Engineer: The surface our antibody Fv covers is mostly helical, with a little strand alongside, on a Flavobterium toxin of the RelE/ParE family.

The target sequence: MRKLEFSERSLKEIRNTVDYLKVKWSERISDNFLKELKRNIDLIQINPELFPISEFEGLRKCVVSKQTSVFFIIKNNIVYIVSVFDTRQNPNKIKELKL

The starting Fv: VH: EVQLVESGGGLVQPGGSLRLSCAASGFTFSKYKMNWVRQAPGKGLEWVGEIDEEDDEITTHYAESVKGRFTISRDDSKNSLYLQMNSLKTEDTAVYYCARGSSYSYDGGGSQSGLDPWGQGTTVTVSS VL: DIVMTQTPLSLSVTPGQPASISCKSSQSLSILSSLFYFNWVLQKPGQSPQRLIYETSRRASGVPDRFSGSGSGTDFTLKISRVEAEDVGVYYCMQHVDGITFGQGTKLEIK

In silico complex, binder last:
């Protein structure tokens, strides 16, 4: 099993998404987001090659929900989570991350 | 204002039974998991158990020390949480608090917000 | 079960001085669990417990900014930058990833 690492950006995005869901919806909805996120990150860690290359330079994409995706790379023995995007926010911010 | 008020504490002999109640107000009770936590005299906090927010498939979880003796229940129409305590032991002597959890558990435990608020507590004394 | 172990168990602090409380879990919490399912609880003398820090680093309503929380994996820390008389009480760490377990408590006193 590969080591799992999160970029500082991805951790901040996860917190921002949780805060958004709590405010707009409920704590229950934000907890469900975290459950689904963890389930999908576990799948990525186990078999990252099953996830397709995205439209963003070399990043693989895992679709968590209609509005949430995980972008990551595989480097040696590391699965590196680059971004966790809610598509309702700003999709162009992924361009600021360099591998 | 969100409030939790426990009642039903008292003196009981070992092997006896007691039922605690927690009256909730100021929030939509049916959407939240609810918890019991106890504190023995001069000791730290010990989680007793949790009851989920779903009516038809309500799930309860218990600390190992009370499994099989304690039963948590709720009545959403009365905004009330209950703790039925059977086969009481002197080790069960404590202040019992109810505390609000969340509407969803990430890994089957508490919530992101933890336990908030807490009630004032009700005292149970198990003594010969 | 995840066992939470606090150090120190007792702390005597001169007002205005910093304080630090460590909490170690018996199992490494995942990165997501470390962010969201770790709390600090304060019980002031003669009072019910109250939430102090949630989601590892977020202050509950009404908690002054001299309190800060941090940590991940096995190691979590509560810091008070300048201890005041109103800070006396017992501080508990708490995980709510798998059941709920509390640390043993750290009693903070003014010297």
């Amino acid at each position: 099993m590969r080591k799992l690492e999160f970029s500082e950006r991805s951790l901040k995005e996860i917190r921002n998404t949780v805060d958004y869901l709590k405010v707009k919806w409920s704590e229950r909805i934000s907890d469900n987001f975290l459950k689904e996120l963890k389930r999908n990150i576990d799948l990525i860690q186990i078999n990252p090659e099953l996830f397709p290359i995205s439209e963003f330079e070399g990043l693989r994409k895992c679709v968590v929900s209609k509005q949430t995706s995980v972008f990551f790379i595989i480097k040696n023995n590391i699965v590196y989570i680059v971004s966790v995007f809610d598509t309702r926010q700003n999709p162009n911010k992924i361009k600021e991350l360099k591998l | 204002e969100v409030q939790l008020v426990e009642s039903g504490g008292g003196l009981v002999q070992p092997g006896g039974s007691l039922r605690l109640s927690c009256a909730a107000s100021g929030f939509t009770f049916s959407k939240y998991k609810m918890n019991w936590v106890r504190q023995a005299p001069g000791k730290g906090l010990e989680w007793v158990g949790e009851i989920d927010e779903e009516d038809d498939e309500i799930t309860t979880h218990y600390a190992e020390s009370v499994k099989g003796r304690f039963t948590i229940s709720r009545d959403d129409s009365k905004n009330s949480l209950y703790l039925q305590m059977n086969s009481l032991k002197t080790e069960d002597t404590a202040v019992y608090y109810c505390a609000r959890g969340s509407s969803y558990s990430y890994d089957g435990g508490g919530s992101q917000s933890g336990l908030d608020p807490w009630g004032q507590g009700t005292t149970v004394t198990v003594s010969s | 079960d995840i066992v939470m172990t606090q150090t120190p168990l007792s702390l005597s602090v001169t007002p205005g001085q910093p304080a630090s409380i460590s909490c170690k879990s018996s199992q490494s919490l995942s990165i997501l669990s470390s962010l969201f399912y770790f709390n600090w609880v304060l019980q002031k003398p003669g009072q019910s417990p109250q939430r102090l820090i949630y989601e590892t680093s977020r202050r509950a309503s009404g908690v002054p900014d001299r309190f800060s929380g941090s940590g991940s994996g096995t190691d979590f820390t509560l810091k008070i930058s300048r201890v005041e008389a109103e800070d006396v009480g017992v501080y508990y760490c708490m995980q709510h990833v798998d059941g709920i377990t509390f640390g043993q408590g750290t009693k903070l006193e003014i010297k």

Analyst: Every structure and binding effect I describe is computed, not measured. HC and LC mark the binder's heavy and light chains, each numbered sequentially.

Engineer: Step one pairs HC Tyr106Trp with LC Leu35Gln. The tyrosine rests against target Lys35, and the leucine's backbone hydrogen-bonds to target Arg15. Stronger binder, weaker binder, or no change?

Analyst: Weaker, by prediction. No reliable pose emerges, so neither mutation can be singled out.

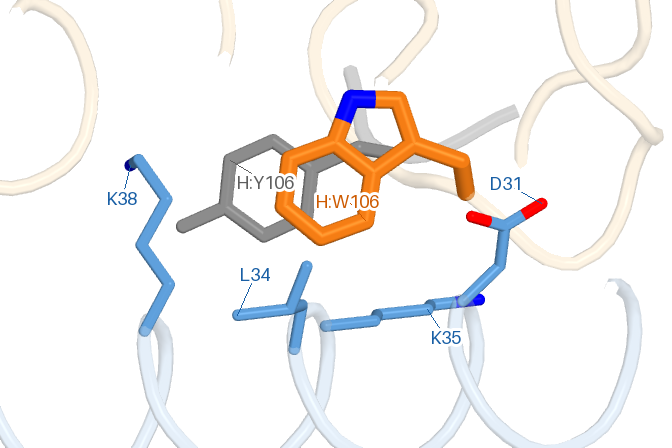
HC Tyr106Trp, old side chain gray and new orange, with target Asp31, Leu34, Lys35 and Lys38 in blue. The close-ups each come from a single predicted structure, whose polar contacts are dashed; a bond that most other predictions lack is treated as absent in the text.

Engineer: HC Ser102 grazes target Glu27, and LC Ile31 leans on target Phe6. Would HC Ser102Arg with LC Ile31His help or hurt?

Analyst: Hurt, in the model. The pose is uncertain, but polar histidine may suit that phenyl ring less than isoleucine does.

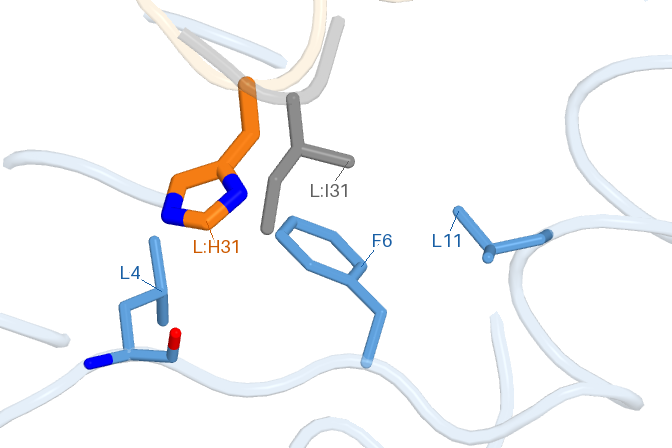
LC Ile31His with target Leu4, Phe6 and Leu11.

Engineer: HC Glu53 has no steady contact, while LC Glu55 forms salt bridges with target Arg15 and Lys22. HC Glu53Asp plus LC Glu55Leu would impair recognition. True?

Analyst: True, and the predicted loss is large. There is no dependable pose, though removing the acid between two positive residues is a plausible cause.

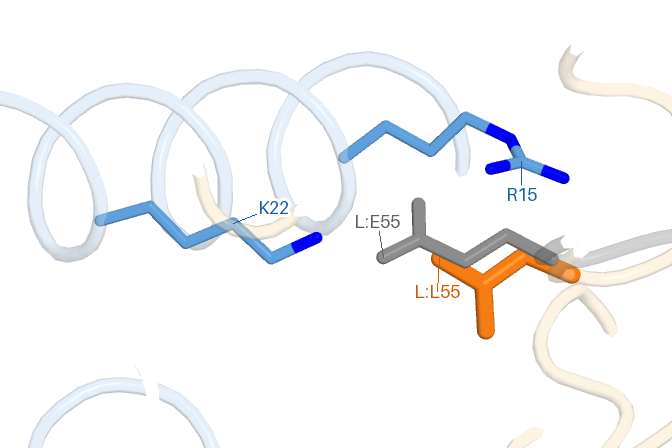
LC Glu55Leu, overlaid on the parent's pose, with target Arg15 and Lys22.

Engineer: HC Glu53Trp changes that same HC position, and LC Arg58Tyr replaces a salt bridge partner of target Asp19. Stronger, weaker, or unchanged?

Analyst: Predicted binding is weaker. Losing the charge pair may matter, as may tryptophan's bulk, but the geometry is unresolved.

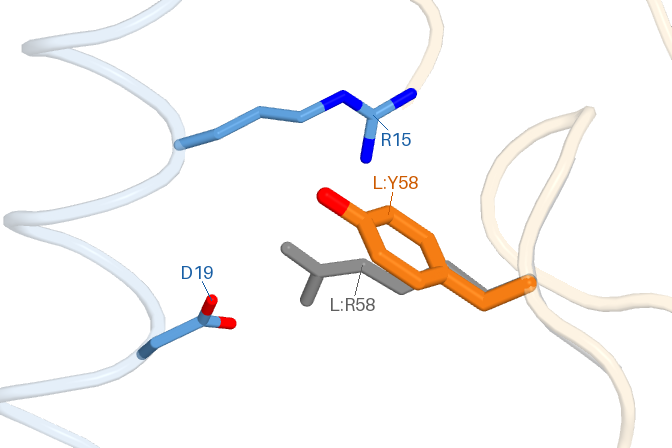
LC Arg58Tyr, overlaid on the parent's pose, with target Arg15 and Asp19.

Engineer: HC Ser103 brushes target Glu27 and Arg28, and LC Leu35 has its backbone bond to target Arg15. Do HC Ser103Met and LC Leu35Ser help or hurt?

Analyst: They are expected to hurt. Without a trustworthy pose, the reason stays open.

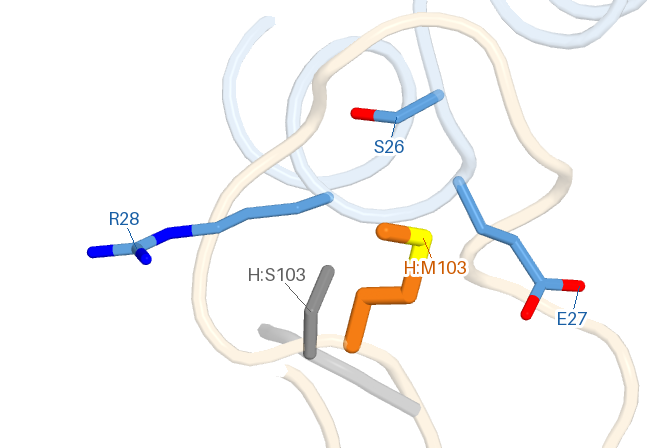
HC Ser103Met, overlaid on the parent's pose, with target Ser26, Glu27 and Arg28.

Engineer: HC Ser102Gly removes the side chain near target Glu27, and LC Ser30Arg changes a residue with no regular partner. Is it true that recognition suffers?

Analyst: True, as modelled. Placement is uncertain, but glycine might loosen CDR-H3, the third heavy-chain binding loop.

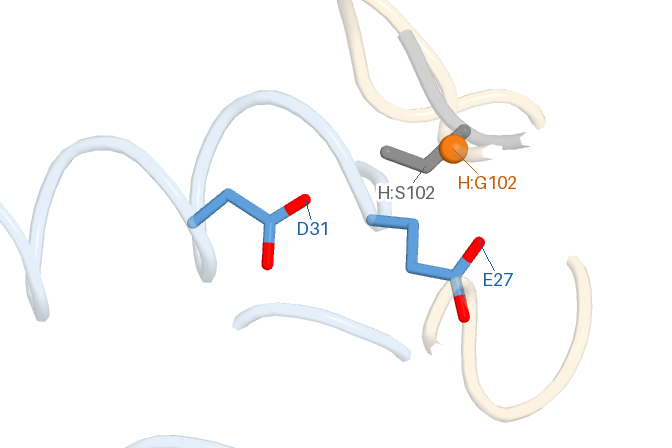
HC Ser102Gly, overlaid on the parent's pose, with target Glu27 and Asp31.

Engineer: HC Tyr106Trp returns with HC Ser113Lys. The tyrosine meets target Lys35, and the serine hydrogen-bonds to target Glu27. Which bin: stronger, weaker, or no change?

Analyst: Weaker, computationally. Lysine could in principle pair with that glutamate, but no credible pose supports it.

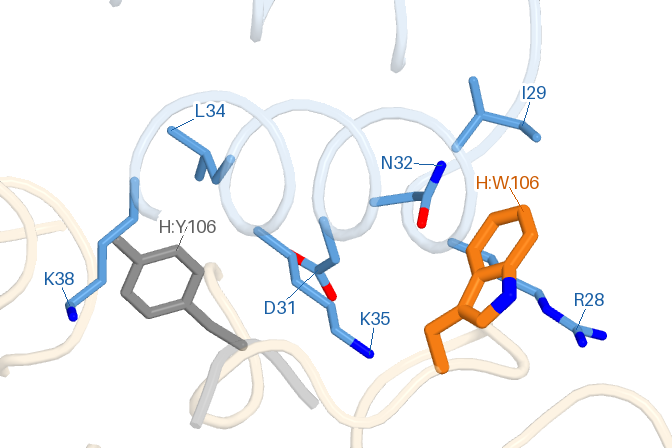
HC Tyr106Trp, overlaid on the parent's pose, with target residues including Asp31, Leu34 and Lys35.

Engineer: HC Tyr106Asp changes that tyrosine alongside LC Phe36Met, where the original ring nestles among target Ile14, Arg15, Val18 and Leu34. Help or hurt?

Analyst: Hurt, the prediction says, with no settled pose. Flexible methionine may fill that largely hydrophobic patch less well.

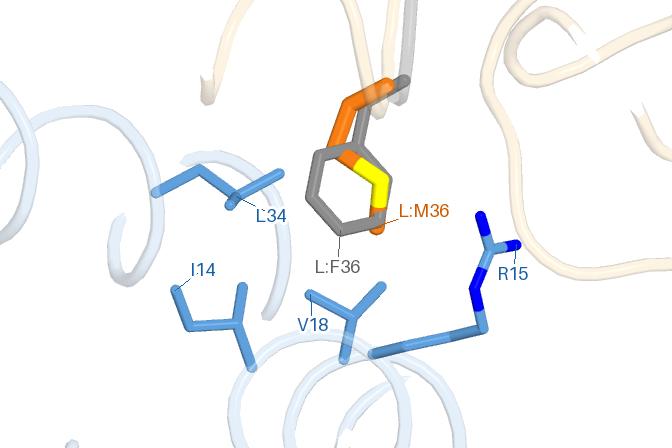
LC Phe36Met with target Ile14, Arg15, Val18 and Leu34.

Engineer: LC Phe36Trp alone, on the same patch, would impair recognition. True?

Analyst: True, predicted recognition drops. The new contacts are unclear, but both replacements are consistent with a site suited to phenylalanine's size and shape.

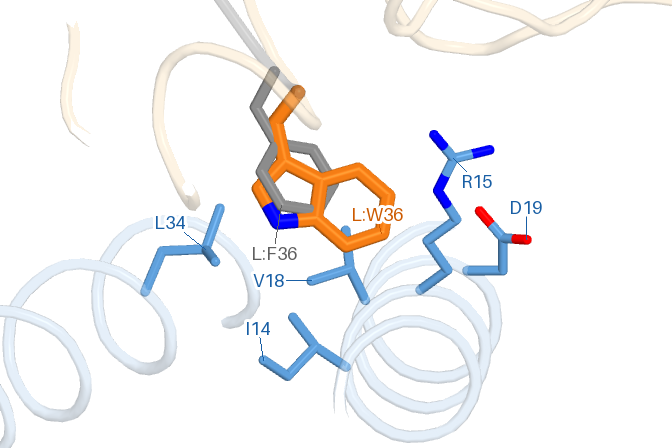
LC Phe36Trp with target Ile14, Arg15, Val18, Asp19 and Leu34.

Engineer: The parent is still the starting design, where neither HC Asp56 nor LC His96 touches the target consistently. How do you sort HC Asp56Gly with LC His96Arg?

Analyst: As a far stronger predicted binder, and the new parent. LC Arg96 forms a salt bridge with target Glu27, while HC Gly56 has no steady contact. The pose shifts: HC Asp52 and the HC Glu53 backbone engage target Arg28, HC Ser102 settles against target Glu27, and HC Gln112 loses its hydrogen bonds to target Ser30 and Asp31. The new charge pairs probably contribute, though the mutations arrive together.

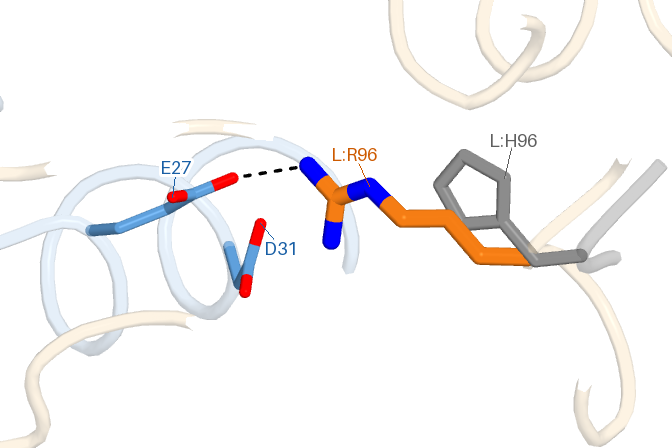
LC His96Arg with target Glu27 and Asp31.

Engineer: HC Tyr106 now lies against target Lys24 and Trp25. Would HC Tyr106Asp alone help or hurt?

Analyst: Neither, really, in the model, so the parent stays. Aspartate only skims target Trp25 and Ser26, suggesting the ring's packing is dispensable in this pose.

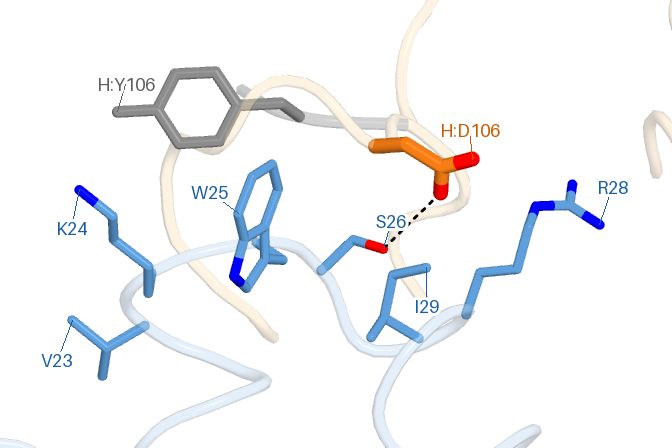
HC Tyr106Asp with target residues including Lys24, Trp25 and Ser26.

Engineer: LC Arg96Leu replaces the arginine paired with target Glu27. That impairs recognition: true or false?

Analyst: True, by prediction. Leucine finds no lasting contact, and HC Ser103 loses its backbone bond to target Arg28. The salt bridge may therefore also help seat CDR-H3.

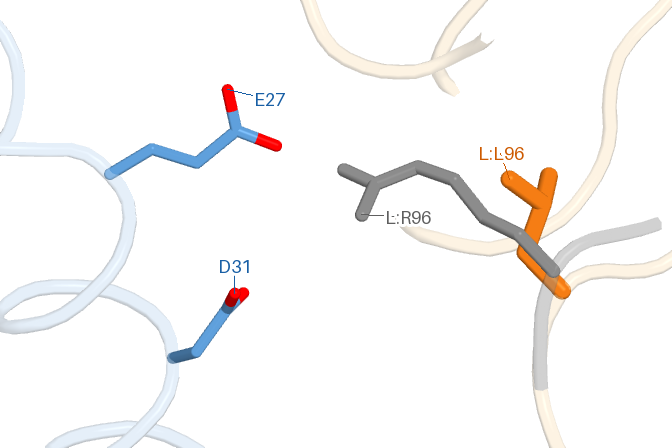
LC Arg96Leu with target Glu27 and Asp31.

Engineer: Take HC Ser103Gly with HC Ser111Thr. The first serine bonds backbone to backbone with target Arg28. The second contacts target Lys22 and Glu27, hydrogen-bonding to the latter's backbone. Stronger, weaker, or the same?

Analyst: Weaker, as computed. Glycine keeps that bond and adds backbone bonds to target Ser26 and Glu27, while threonine scarcely reaches target Lys22. Extra loop flexibility might offset the added bonds, but neither mutation is isolated.

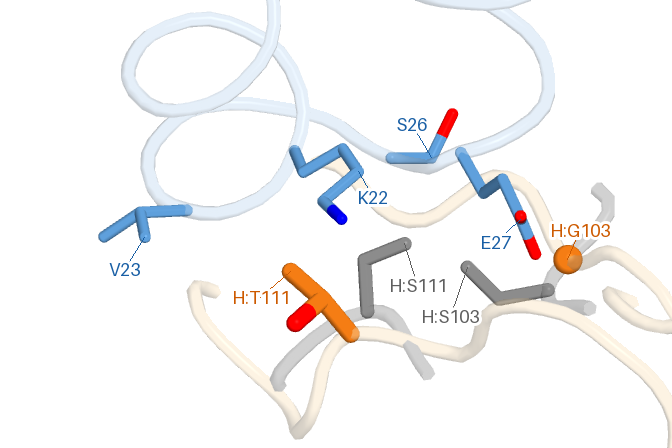
HC Ser103Gly and HC Ser111Thr with target Lys22, Val23, Ser26 and Glu27.

Engineer: Does HC Ser111Ile, replacing that same serine by target Lys22 and Glu27, help or hurt?

Analyst: It is predicted to help and joins the parent. Isoleucine touches both residues only lightly, so contacts don't explain the gain. Serine's hydrogen bond appears unnecessary.

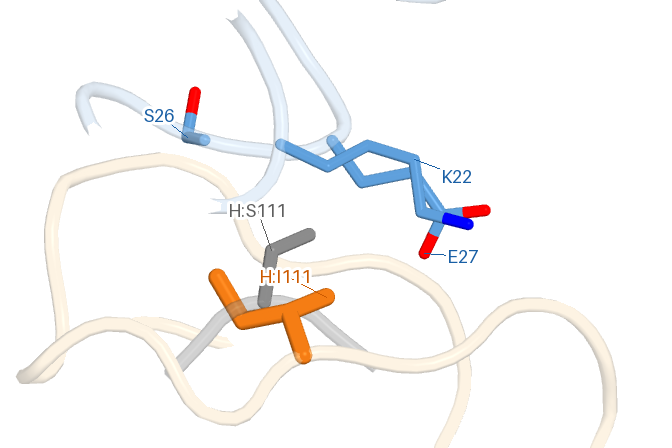
HC Ser111Ile with target Lys22, Ser26 and Glu27.

Engineer: HC Ser105 grazes target Trp25 and Ser26, and HC Gln112 grazes target Lys22 and Glu27. HC Ser105Gly with HC Gln112Glu would impair recognition. True?

Analyst: Not true; predicted recognition improves, and both carry forward. Glycine keeps the faint contacts, and glutamate just reaches target Lys22. HC Ser103 gains a backbone bond to target Glu27 and HC Ile111 meets target Asp19, although HC Lys33 nears the like-charged target Arg28. The loop may settle better, perhaps helped by attraction to target Lys22.

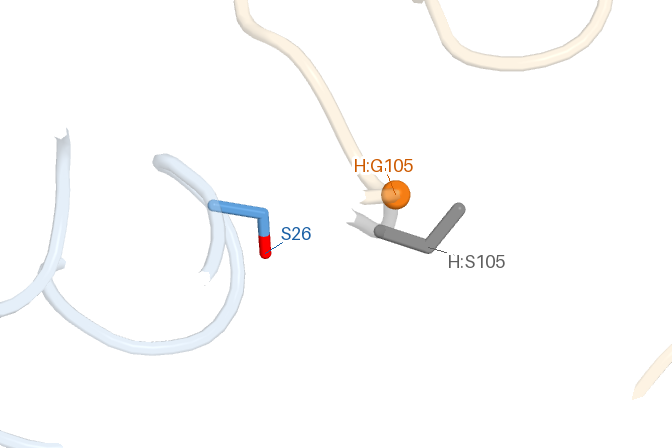
HC Ser105Gly with target Ser26.

Engineer: LC Ser30 rests on target Lys38, and LC Leu32 on target Ile14, Leu37 and Lys38. Which bin for LC Ser30Gly with LC Leu32Glu?

Analyst: Weaker predicted binding. Glycine loses contact, glutamate lies against target Phe6 and near target Asp42, and HC Ser103 loses its backbone bond to target Glu27. Trading hydrophobic packing for charge repulsion is a likely cost.

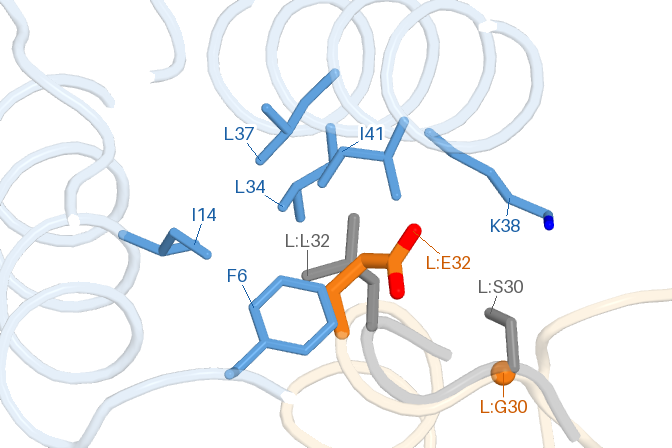
LC Leu32Glu and LC Ser30Gly with target residues including Phe6, Ile14, Leu37 and Lys38.

Engineer: Which variant ranks highest overall?

Analyst: The one carrying HC Asp56Gly, Ser105Gly, Ser111Ile and Gln112Glu with LC His96Arg. Its predicted binding is far better than the start's, and its interface is confidently modelled.

Its sequence: VH: EVQLVESGGGLVQPGGSLRLSCAASGFTFSKYKMNWVRQAPGKGLEWVGEIDEEDGEITTHYAESVKGRFTISRDDSKNSLYLQMNSLKTEDTAVYYCARGSSYGYDGGGIESGLDPWGQGTTVTVSS VL: DIVMTQTPLSLSVTPGQPASISCKSSQSLSILSSLFYFNWVLQKPGQSPQRLIYETSRRASGVPDRFSGSGSGTDFTLKISRVEAEDVGVYYCMQRVDGITFGQGTKLEIK

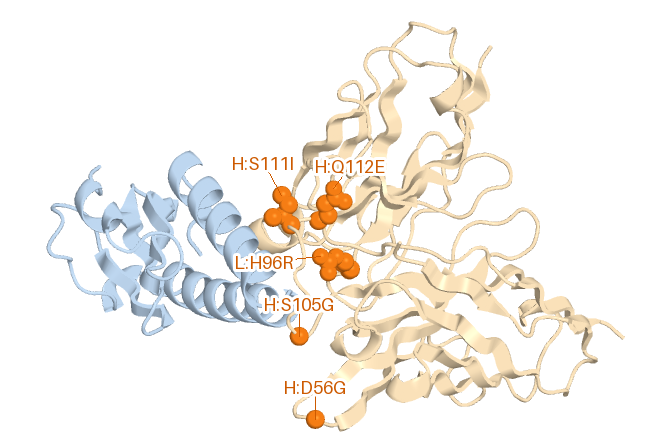
The final complex, target pale blue and binder pale orange, with mutated side chains as orange spheres.

Engineer: What does this target want from a binder?

Analyst: The predictions favor hydrophobic side chains on the first light-chain loop: LC Ile31 against target Leu4 and Phe6, LC Leu32 against target Ile14 and Leu37, and LC Phe36 among target Ile14, Val18 and Leu34. They also favor complementary charges: LC Glu55 for target Arg15 and Lys22, LC Arg58 for target Asp19, LC Arg96 for target Glu27, and HC Asp52 for target Arg28.

In CDR-H3, they favor keeping HC Ser103 along the target backbone, with HC Ile111 and the combination of HC Gly105 and Glu112, while HC Tyr106 looks replaceable. They argue against enlarging LC Phe36 or removing LC Arg96's charge. Less certainly, since those mutations come in pairs, they also discourage neutralizing LC Glu55 or Arg58 and putting polar residues at LC positions 31 and 32.